A nanobody meets a Streptomyces GAF domain-containing protein: guess each change, then read on

The most distinctive residue at this site is an arginine on the target, long and positively charged, beside a greasy patch of methionine and leucine. The target is a GAF domain-containing protein from Streptomyces; the binder is a nanobody, which reaches it mainly through its three CDR loops. All structures and binding outcomes here are computed estimates, not measurements, and only experiments could confirm them.

Target sequence: MPTFNPASGLHDTPEDPDLARRKELLPHLGLADGPVPQFDALARSLATAASELVGHQHLGTMVNIIQDDQHFVGLCLPAPTGGASQADTPATTSMRRMPLSEGWCVHTLHRRRALPLDDVHAMPRWSGNGAISRLRVQSYLGVPLIHRSTGVALGTICAISTVQNTWGRAGVELIKKFGEQGLDLIDHIAAEHQQTQRHVPEHPTPAGIPAPAADQRHAIGTNY
Starting nanobody sequence: QVQLVESVGGLVQPGDSLRLSCAASGPTSFVRATAWFRQVPGKEREFVSHISWDGNTGYADSVEGRFTISRDSAKRTVYLQMNTLAPEDTAAYYCAAANMFARNLRDPEDYDSWGQGTLVTVSS

Predicted starting complex, target first:
Amino acid sequence: MPTFNPASGLHDTPEDPDLARRKELLPHLGLADGPVPQFDALARSLATAASELVGHQHLGTMVNIIQDDQHFVGLCLPAPTGGASQADTPATTSMRRMPLSEGWCVHTLHRRRALPLDDVHAMPRWSGNGAISRLRVQSYLGVPLIHRSTGVALGTICAISTVQNTWGRAGVELIKKFGEQGLDLIDHIAAEHQQTQRHVPEHPTPAGIPAPAADQRHAIGTNY
Amino acid sequence: QVQLVESVGGLVQPGDSLRLSCAASGPTSFVRATAWFRQVPGKEREFVSHISWDGNTGYADSVEGRFTISRDSAKRTVYLQMNTLAPEDTAAYYCAAANMFARNLRDPEDYDSWGQGTLVTVSS
Repeated sequence: MPTFNPASGLHDTPEDPDLARRKELLPHLGLADGPVPQFDALARSLATAASELVGHQHLGTMVNIIQDDQHFVGLCLPAPTGGASQADTPATTSMRRMPLSEGWCVHTLHRRRALPLDDVHAMPRWSGNGAISRLRVQSYLGVPLIHRSTGVALGTICAISTVQNTWGRAGVELIKKFGEQGLDLIDHIAAEHQQTQRHVPEHPTPAGIPAPAADQRHAIGTNY
Repeated sequence: QVQLVESVGGLVQPGDSLRLSCAASGPTSFVRATAWFRQVPGKEREFVSHISWDGNTGYADSVEGRFTISRDSAKRTVYLQMNTLAPEDTAAYYCAAANMFARNLRDPEDYDSWGQGTLVTVSS
């Protein structure tokens, strides 16, 4: 499937058959809103592990929830030279959003499996991407986040770099491990979100009106 | 492709204050830092101040204590408050943005988007 439009010179965005289901699902998982500190921590852990694997620290890492655009709910930027600073507050909303036409995460999502790109120029279908010209990206490693109970593709975990890398089997295994950790965190957030929703009473018995006798005798397993 | 527009500068007296703004538009994802540089004709651009995505700030020695950089994220705007202006501060002031891979936030070569510049003149 071509990822490049030769007539325009622009990168084509692949089909996203899960988009409607994802939009419905995300609020129930507690993922409809902005970034979560735990996803930033996961991105930092990935940056550390990937930097050790490739032998340098020119990496940006992300947890990406994909809808009408890319929303980086987890983000770790490379530290600047000459005075690394601790991140106080993650970037503005605009820093964490990117159009679907940029980057390779939409392809990782479509493939539903890890995508290691040692050199984004190596094949024409990965070139012509705005992330190459705007961010000078030369390599990419990503894995989809496939929601365990529904099979809906939610987004990705990925790393990008301005240098070429040989990801190899070790890189693919690393990003898959972080994909599993991302899904663990998603399940945890969803469980906490569901507990918050269940504490709101939504079915009080109407005052002064007795329940019909038949309903009381047939009230099987009614739970709150 | 990030577009940056500086506010109008001005002619002021020594000791005056002036506030510059830099409004950003276009694809601002992964902007690591926004900075102000200044240039006197015939000289190289000089670092003035930066503010990084995490709120960390830095200042050139010549302006520290007099200038303050700040950000209004909702307006996608960065400000430079310039107090106690002196004739030595006369220059064209440029707003610049660097992507996430910038290494040296004081080096103009690490900035990939630039405004058109605005003139600040401090009379002597």

Numbering runs sequentially along each chain, so it is not a standard antibody scheme. The arginine is the target's R134. In the starting model, the binder's P27, S29 and N99 all touch it. F30 sits among the target's M62, F72, M98 and L135, while R103 lies along the loop holding T81. Each variant below is compared with the reference, meaning the best design so far, and replaces it only if predicted to bind better.

Q: P27A, S29G and D54Y are made together. In CDR1, P27 rests on the target's R134, and S29 hydrogen-bonds to R134 and to the backbone of R97. In CDR2, D54 only grazes Q86, A87 and T89. True or false: this variant is predicted to bind the target less tightly than the reference does.

A: True, and by a large margin. The model finds no dependable placement, so no new contacts can be read. One likely factor is that glycine has no side chain to replace serine's hydrogen bonds, but the three replacements cannot be separated. The reference stays.

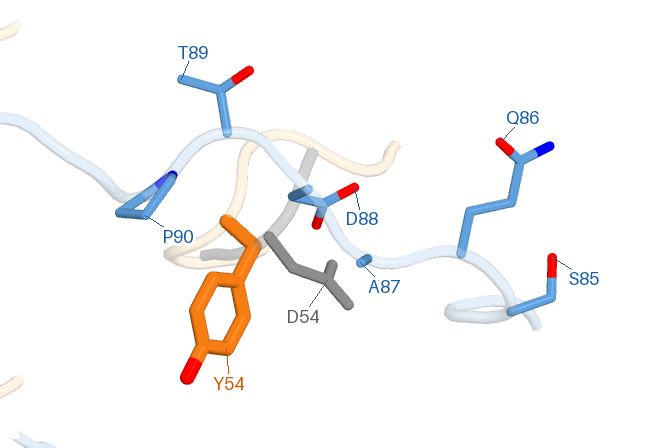
Close-up of D54Y near the target's S85, T89 and P90, with the old side chain gray, the new one orange and the target's residues blue. Each close-up shows one of several predicted models, with close polar atoms joined by dashes; the text follows the consensus of the predictions, so the two can differ.

Q: S29F joins M100I. S29 has the R134 and R97 hydrogen bonds just described; M100, in CDR3, lies against the target's G60 and L77. For predicted binding, is this variant an upgrade or a downgrade?

A: A downgrade, and a large one. Again the modelled pose is too uncertain to show what F29 or I100 would touch. Phenylalanine is bulky and cannot hydrogen-bond through its side chain, which probably suits this polar spot poorly. The reference is unchanged.

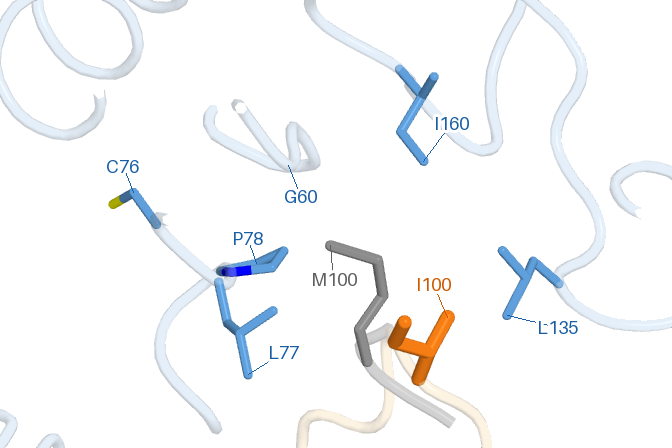
Close-up of M100I laid onto the earlier design's pose, with the target's G60, L77 and L135.

Q: P27E is paired with R103L. P27 rests on R134. R103, in CDR3, packs against the target's H58 and pairs with T81 through its own backbone. Is predicted binding preserved in this variant?

A: No, it's greatly reduced. No reliable interface emerges for either new residue. Leucine gives up arginine's charge and reach, a plausible cost beside H58, though P27E changed too. The reference holds.

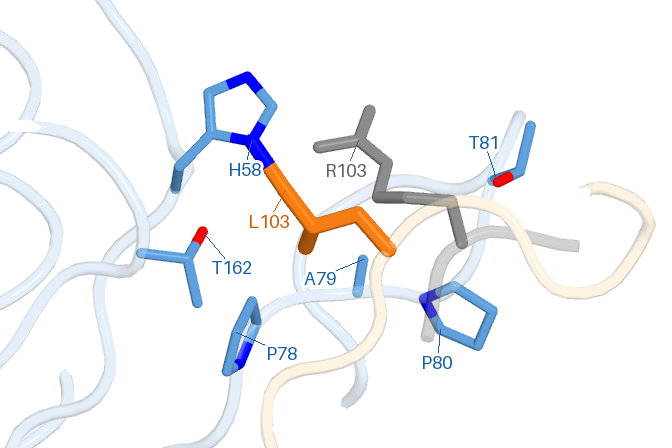
Close-up of R103L near the target's H58, P78 and T81.

Q: S29N, R32N and N56S come as a set. S29 still bonds to R134 and the R97 backbone. R32, in CDR1, packs on the target's L77 and P80, and its side chain hydrogen-bonds to the backbone of P78. N56, in CDR2, just brushes S85. What do these replacements do to predicted binding?

A: They weaken it severely, and the model cannot settle on a pose. Asparagine is much shorter than arginine, so N32 may not span the same contacts; the shares of the other two are unknown. The reference carries on as before.

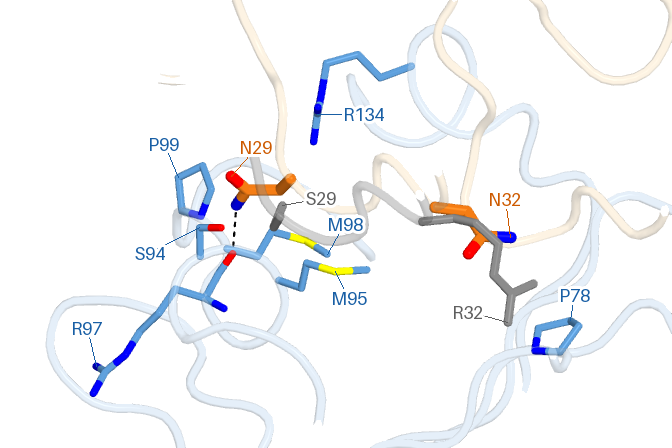
Close-up of S29N and R32N near the target's P78, S94, R97 and R134.

Q: F101L and L105I are both in CDR3. F101 packs on the target's L59, P78, I160, S161 and T162, while L105 has no steady contact. With these replacements, is the binder predicted to bind the target more or less avidly?

A: More avidly, it seems, by a clear step. L101 packs on P78, L135, I160 and T162, and I105 grazes Q86. Nearby, S29 trades its R134 hydrogen bonds for packing on S94, and M100 gains L135. Perhaps the smaller leucine fits this greasy surface more easily, but the pair is untested apart. Both replacements enter the reference.

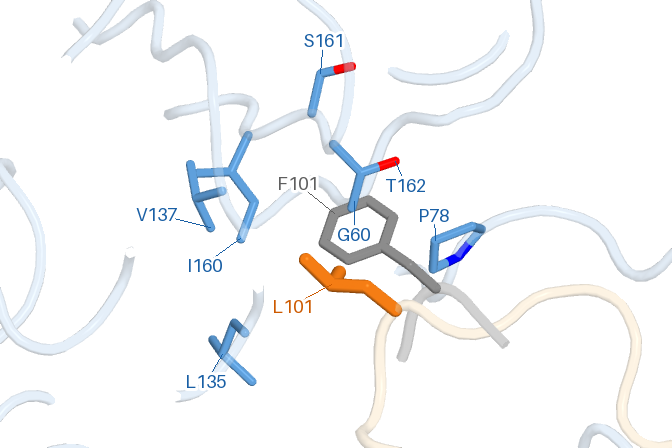
Close-up of F101L near the target's P78, L135, I160 and T162.

Q: F30D, S52L and N104S are combined. F30 packs on the target's M95, R97, M98, R134 and L135. S52, in CDR2, has no steady contact, and N104, in CDR3, skims T81 and G82. True or false: this variant is predicted to bind less tightly than the reference.

A: True, far less tightly. The computed pose is not trustworthy enough to describe new contacts. Aspartate puts a charge where an aromatic ring had greasy neighbors, a likely penalty, though it cannot be blamed alone. The reference stays put.

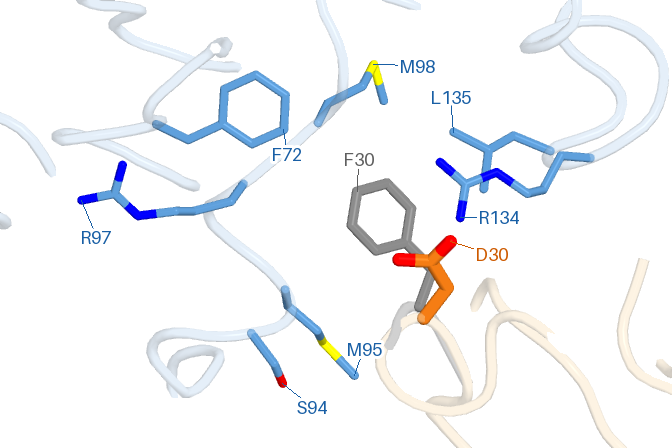
Close-up of F30D laid onto the earlier design's pose, with the target's M95, M98, R134 and L135.

Q: P27S and N99D are made together. P27 packs on R134; N99, in CDR3, hydrogen-bonds to the backbone of R134 and packs on L135. For predicted binding, upgrade or downgrade?

A: A downgrade, again large, with no clear placement for the variant. The contacts don't explain it: a negative charge near R134 might have been expected to help. Neither replacement is kept.

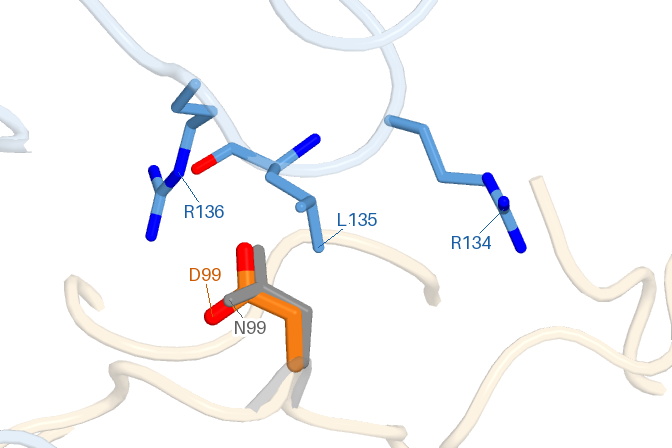
Close-up of N99D laid onto the earlier design's pose, with the target's R134, L135 and R136.

Q: N56F comes with I105L, which restores the starting residue at 105. N56 makes no steady contact, and I105 merely skims Q86. Is predicted binding preserved?

A: Preserved and clearly improved. F56 now packs on the target's G83, A84 and S85, and L105 packs on A84. The extra greasy surface over these small residues probably helps, with credit shared between the two. Both are carried forward.

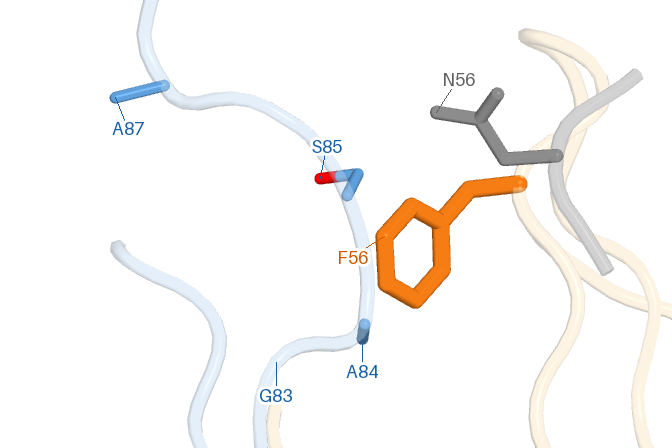
Close-up of N56F near the target's G83, A84 and S85.

Q: N104E and D110G both fall in CDR3. N104 lightly touches the target's T81, and D110 lightly touches R136. What do they do to predicted binding?

A: Nothing notable; it holds about steady. E104 and G110 make the same light touches, while R32 and L105 each gain packing on P80. One replacement adds a negative charge and the other removes one, which may help explain the even result. With no predicted gain, neither is adopted.

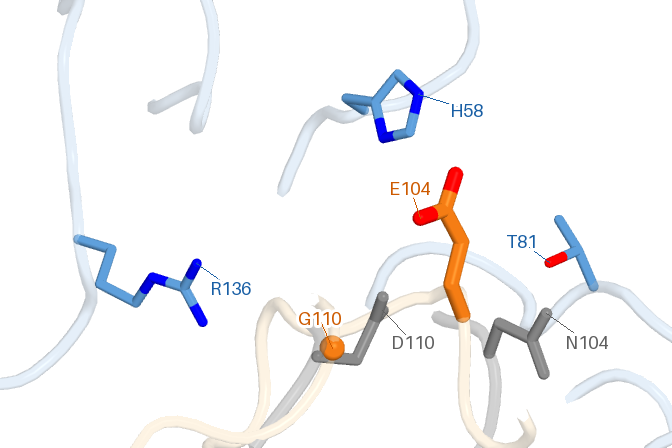
Close-up of N104E and D110G near the target's H58, T81 and R136.

Q: S29R and R32K change two CDR1 positions. S29 now packs on S94 and bonds to it through its backbone; R32 packs on L77 and bonds to the backbone of P78. Is the variant predicted to bind more or less avidly?

A: Much less avidly, it seems, and no firm interface is modelled. A positive R29 would sit near the target's own R97 and R134, so repulsion is a reasonable suspicion; R32K may also contribute. The reference is kept.

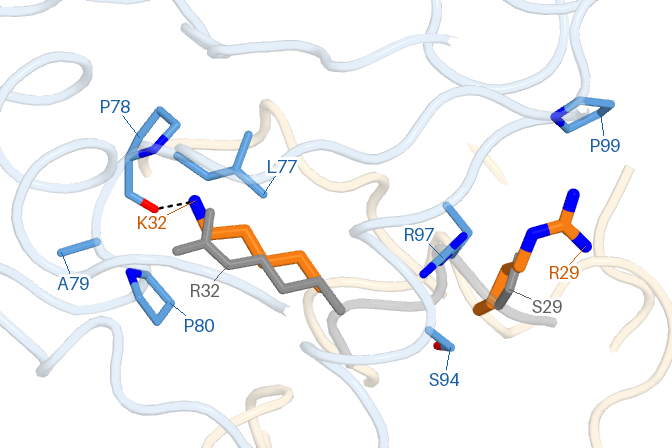
Close-up of S29R and R32K near the target's L77, P78, S94 and R97.

Q: S29D, F30P and R103T arrive together. S29 holds S94, and F30 fills the space by M95, R97, M98, R134 and L135. R103 packs on Q57, H58 and P78, bonds to Q57 and the A79 backbone, and pairs with T81 through its backbone. True or false: this variant is predicted to bind less tightly than the reference.

A: True, by a plain margin. D29 does form a salt bridge with R134, but P30 keeps only S94 and M95, and T103 keeps only P78 and the backbone pairing with T81. The two smaller side chains probably cost more contact than the salt bridge returns. The reference survives.

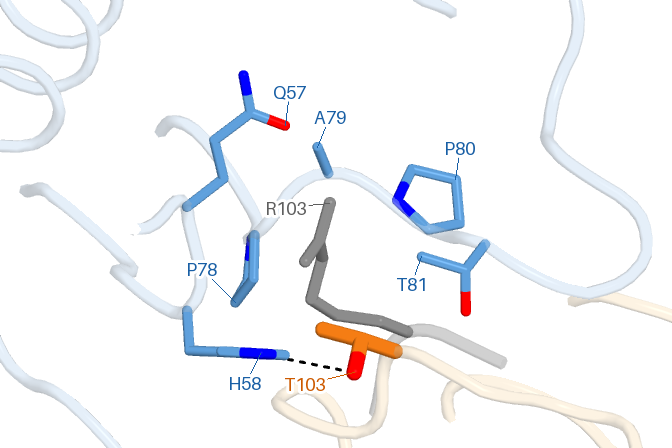
Close-up of R103T near the target's Q57, H58, P78 and T81.

Q: P27D is added to N104E and D110G, the pair seen earlier. P27 barely reaches R134, N104 grazes T81, and D110 grazes R136. For predicted binding, upgrade or downgrade?

A: An upgrade, by a clear step. D27 forms a salt bridge with R134, and E104 now packs on and hydrogen-bonds to T81. Since the other two alone changed little, P27D likely makes the difference, its negative charge answering the arginine's positive one. All three join the reference.

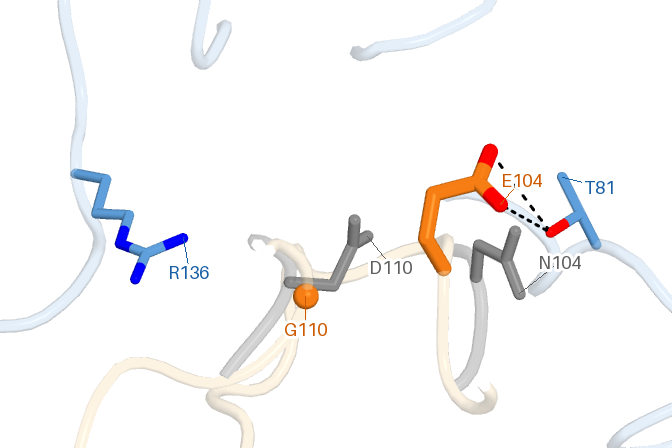
Close-up of N104E and D110G near the target's T81 and R136.

Q: D27E comes with M100I. D27 has its salt bridge with R134; M100 packs on L77, M95 and L135. Is predicted binding preserved?

A: No, it's plainly reduced. E27 keeps the salt bridge, but I100 loses L135, and S29 loses its backbone bond to S94. Isoleucine's shorter reach may matter, though D27E is not cleared. The reference remains.

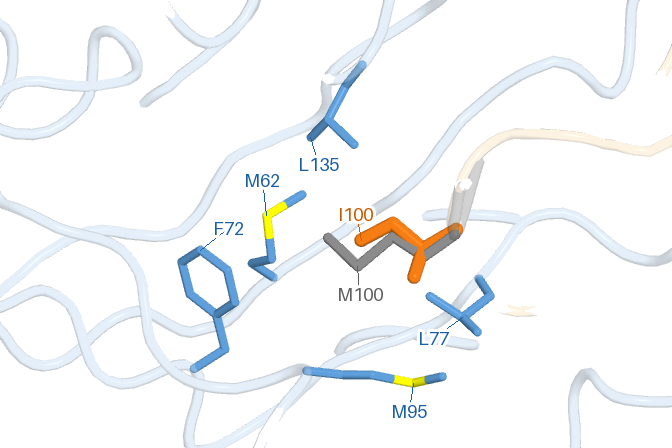
Close-up of M100I near the target's L77, M95 and L135.

Q: R103N and D112N are both in CDR3. R103 packs on Q57, H58, P78 and T81, and bonds to A79 and T81; D112 packs on R136. What do they do to predicted binding?

A: They weaken it greatly, although this time the contacts can be read. N103 keeps the bonds to A79 and T81 but packs only on P78. N112 still packs on R136, without aspartate's negative charge. Lost reach at 103 and lost charge at 112 are both plausible causes. Neither is retained.

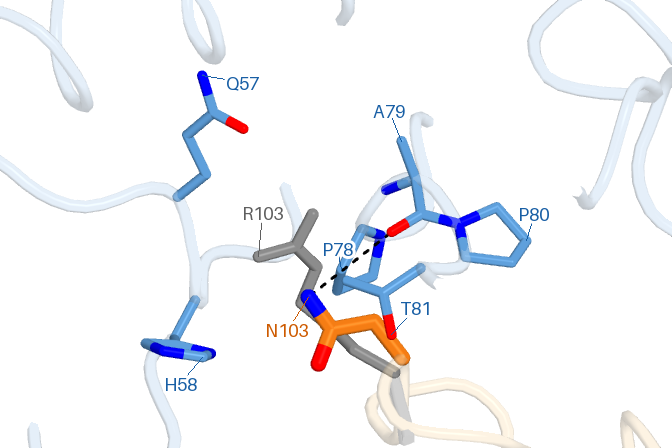
Close-up of R103N near the target's Q57, H58, P78 and T81.

Q: R32N is joined by S52D. R32 packs on L77 and P80 and bonds to the P78 backbone; the side chain of S52 now bonds to the backbone of A84. Is the variant predicted to bind more or less avidly?

A: Far less avidly, it seems, with no pose to rely on. As before, asparagine is probably too short to cover for R32, but S52D may share the blame. The reference is untouched.

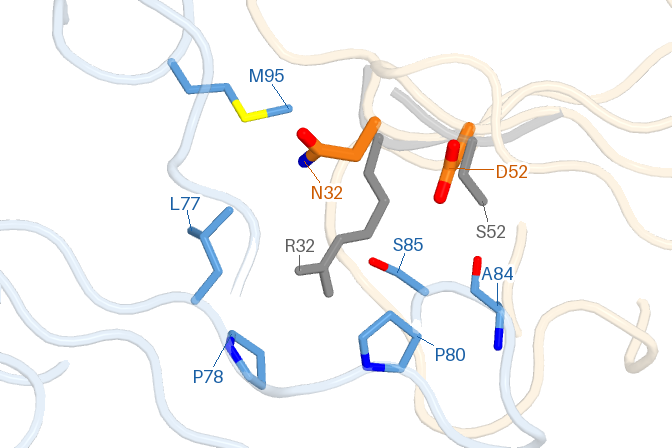
Close-up of R32N and S52D laid onto the earlier design's pose, with the target's L77, P78, P80 and A84.

The best design overall is therefore the reference set by P27D, N104E and D110G, on top of F101L and N56F. It is predicted to bind far better than the starting nanobody.

Final nanobody sequence: QVQLVESVGGLVQPGDSLRLSCAASGDTSFVRATAWFRQVPGKEREFVSHISWDGFTGYADSVEGRFTISRDSAKRTVYLQMNTLAPEDTAAYYCAAANMLARELRDPEGYDSWGQGTLVTVSS

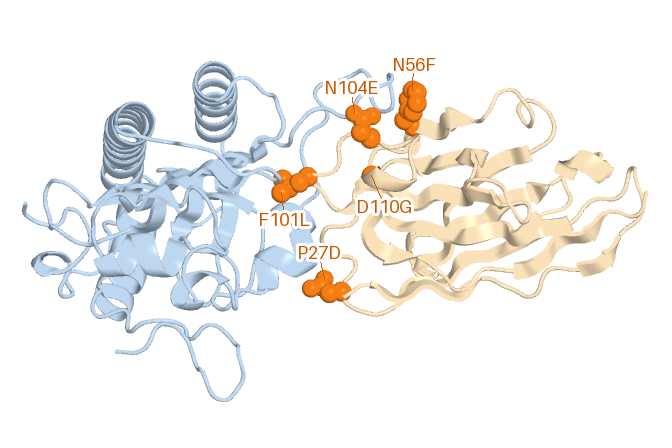
The whole final complex, with the target pale blue, the binder pale orange and the side chains that differ from the start shown as orange spheres.

What does this target want from a binder? The predictions favor a negative side chain at 27 to meet R134. Aspartate has the best support; glutamate keeps the salt bridge but appears only in losing combinations. At 29 they favor small, polar serine: glycine, phenylalanine, asparagine, arginine and aspartate all sit in weaker variants. Position 30 favors phenylalanine against M95, M98 and L135, and position 32 favors arginine, which reaches L77, P80 and the P78 backbone.

In CDR2, serine at 52 and aspartate at 54 hydrogen-bond to the target in the final model, and phenylalanine at 56 covers G83 and A84. In CDR3, the favored set is asparagine at 99, methionine at 100, leucine at 101 and 105, and arginine at 103, whose long side chain spans Q57, H58 and P78. Positions 104 and 110 look more forgiving.

What the predictions advise against is a charge at 30, added positive charge at 29, and shortened side chains at 32 or 103. Most of these changes were made in company, so each is a lead to test singly, not a settled rule.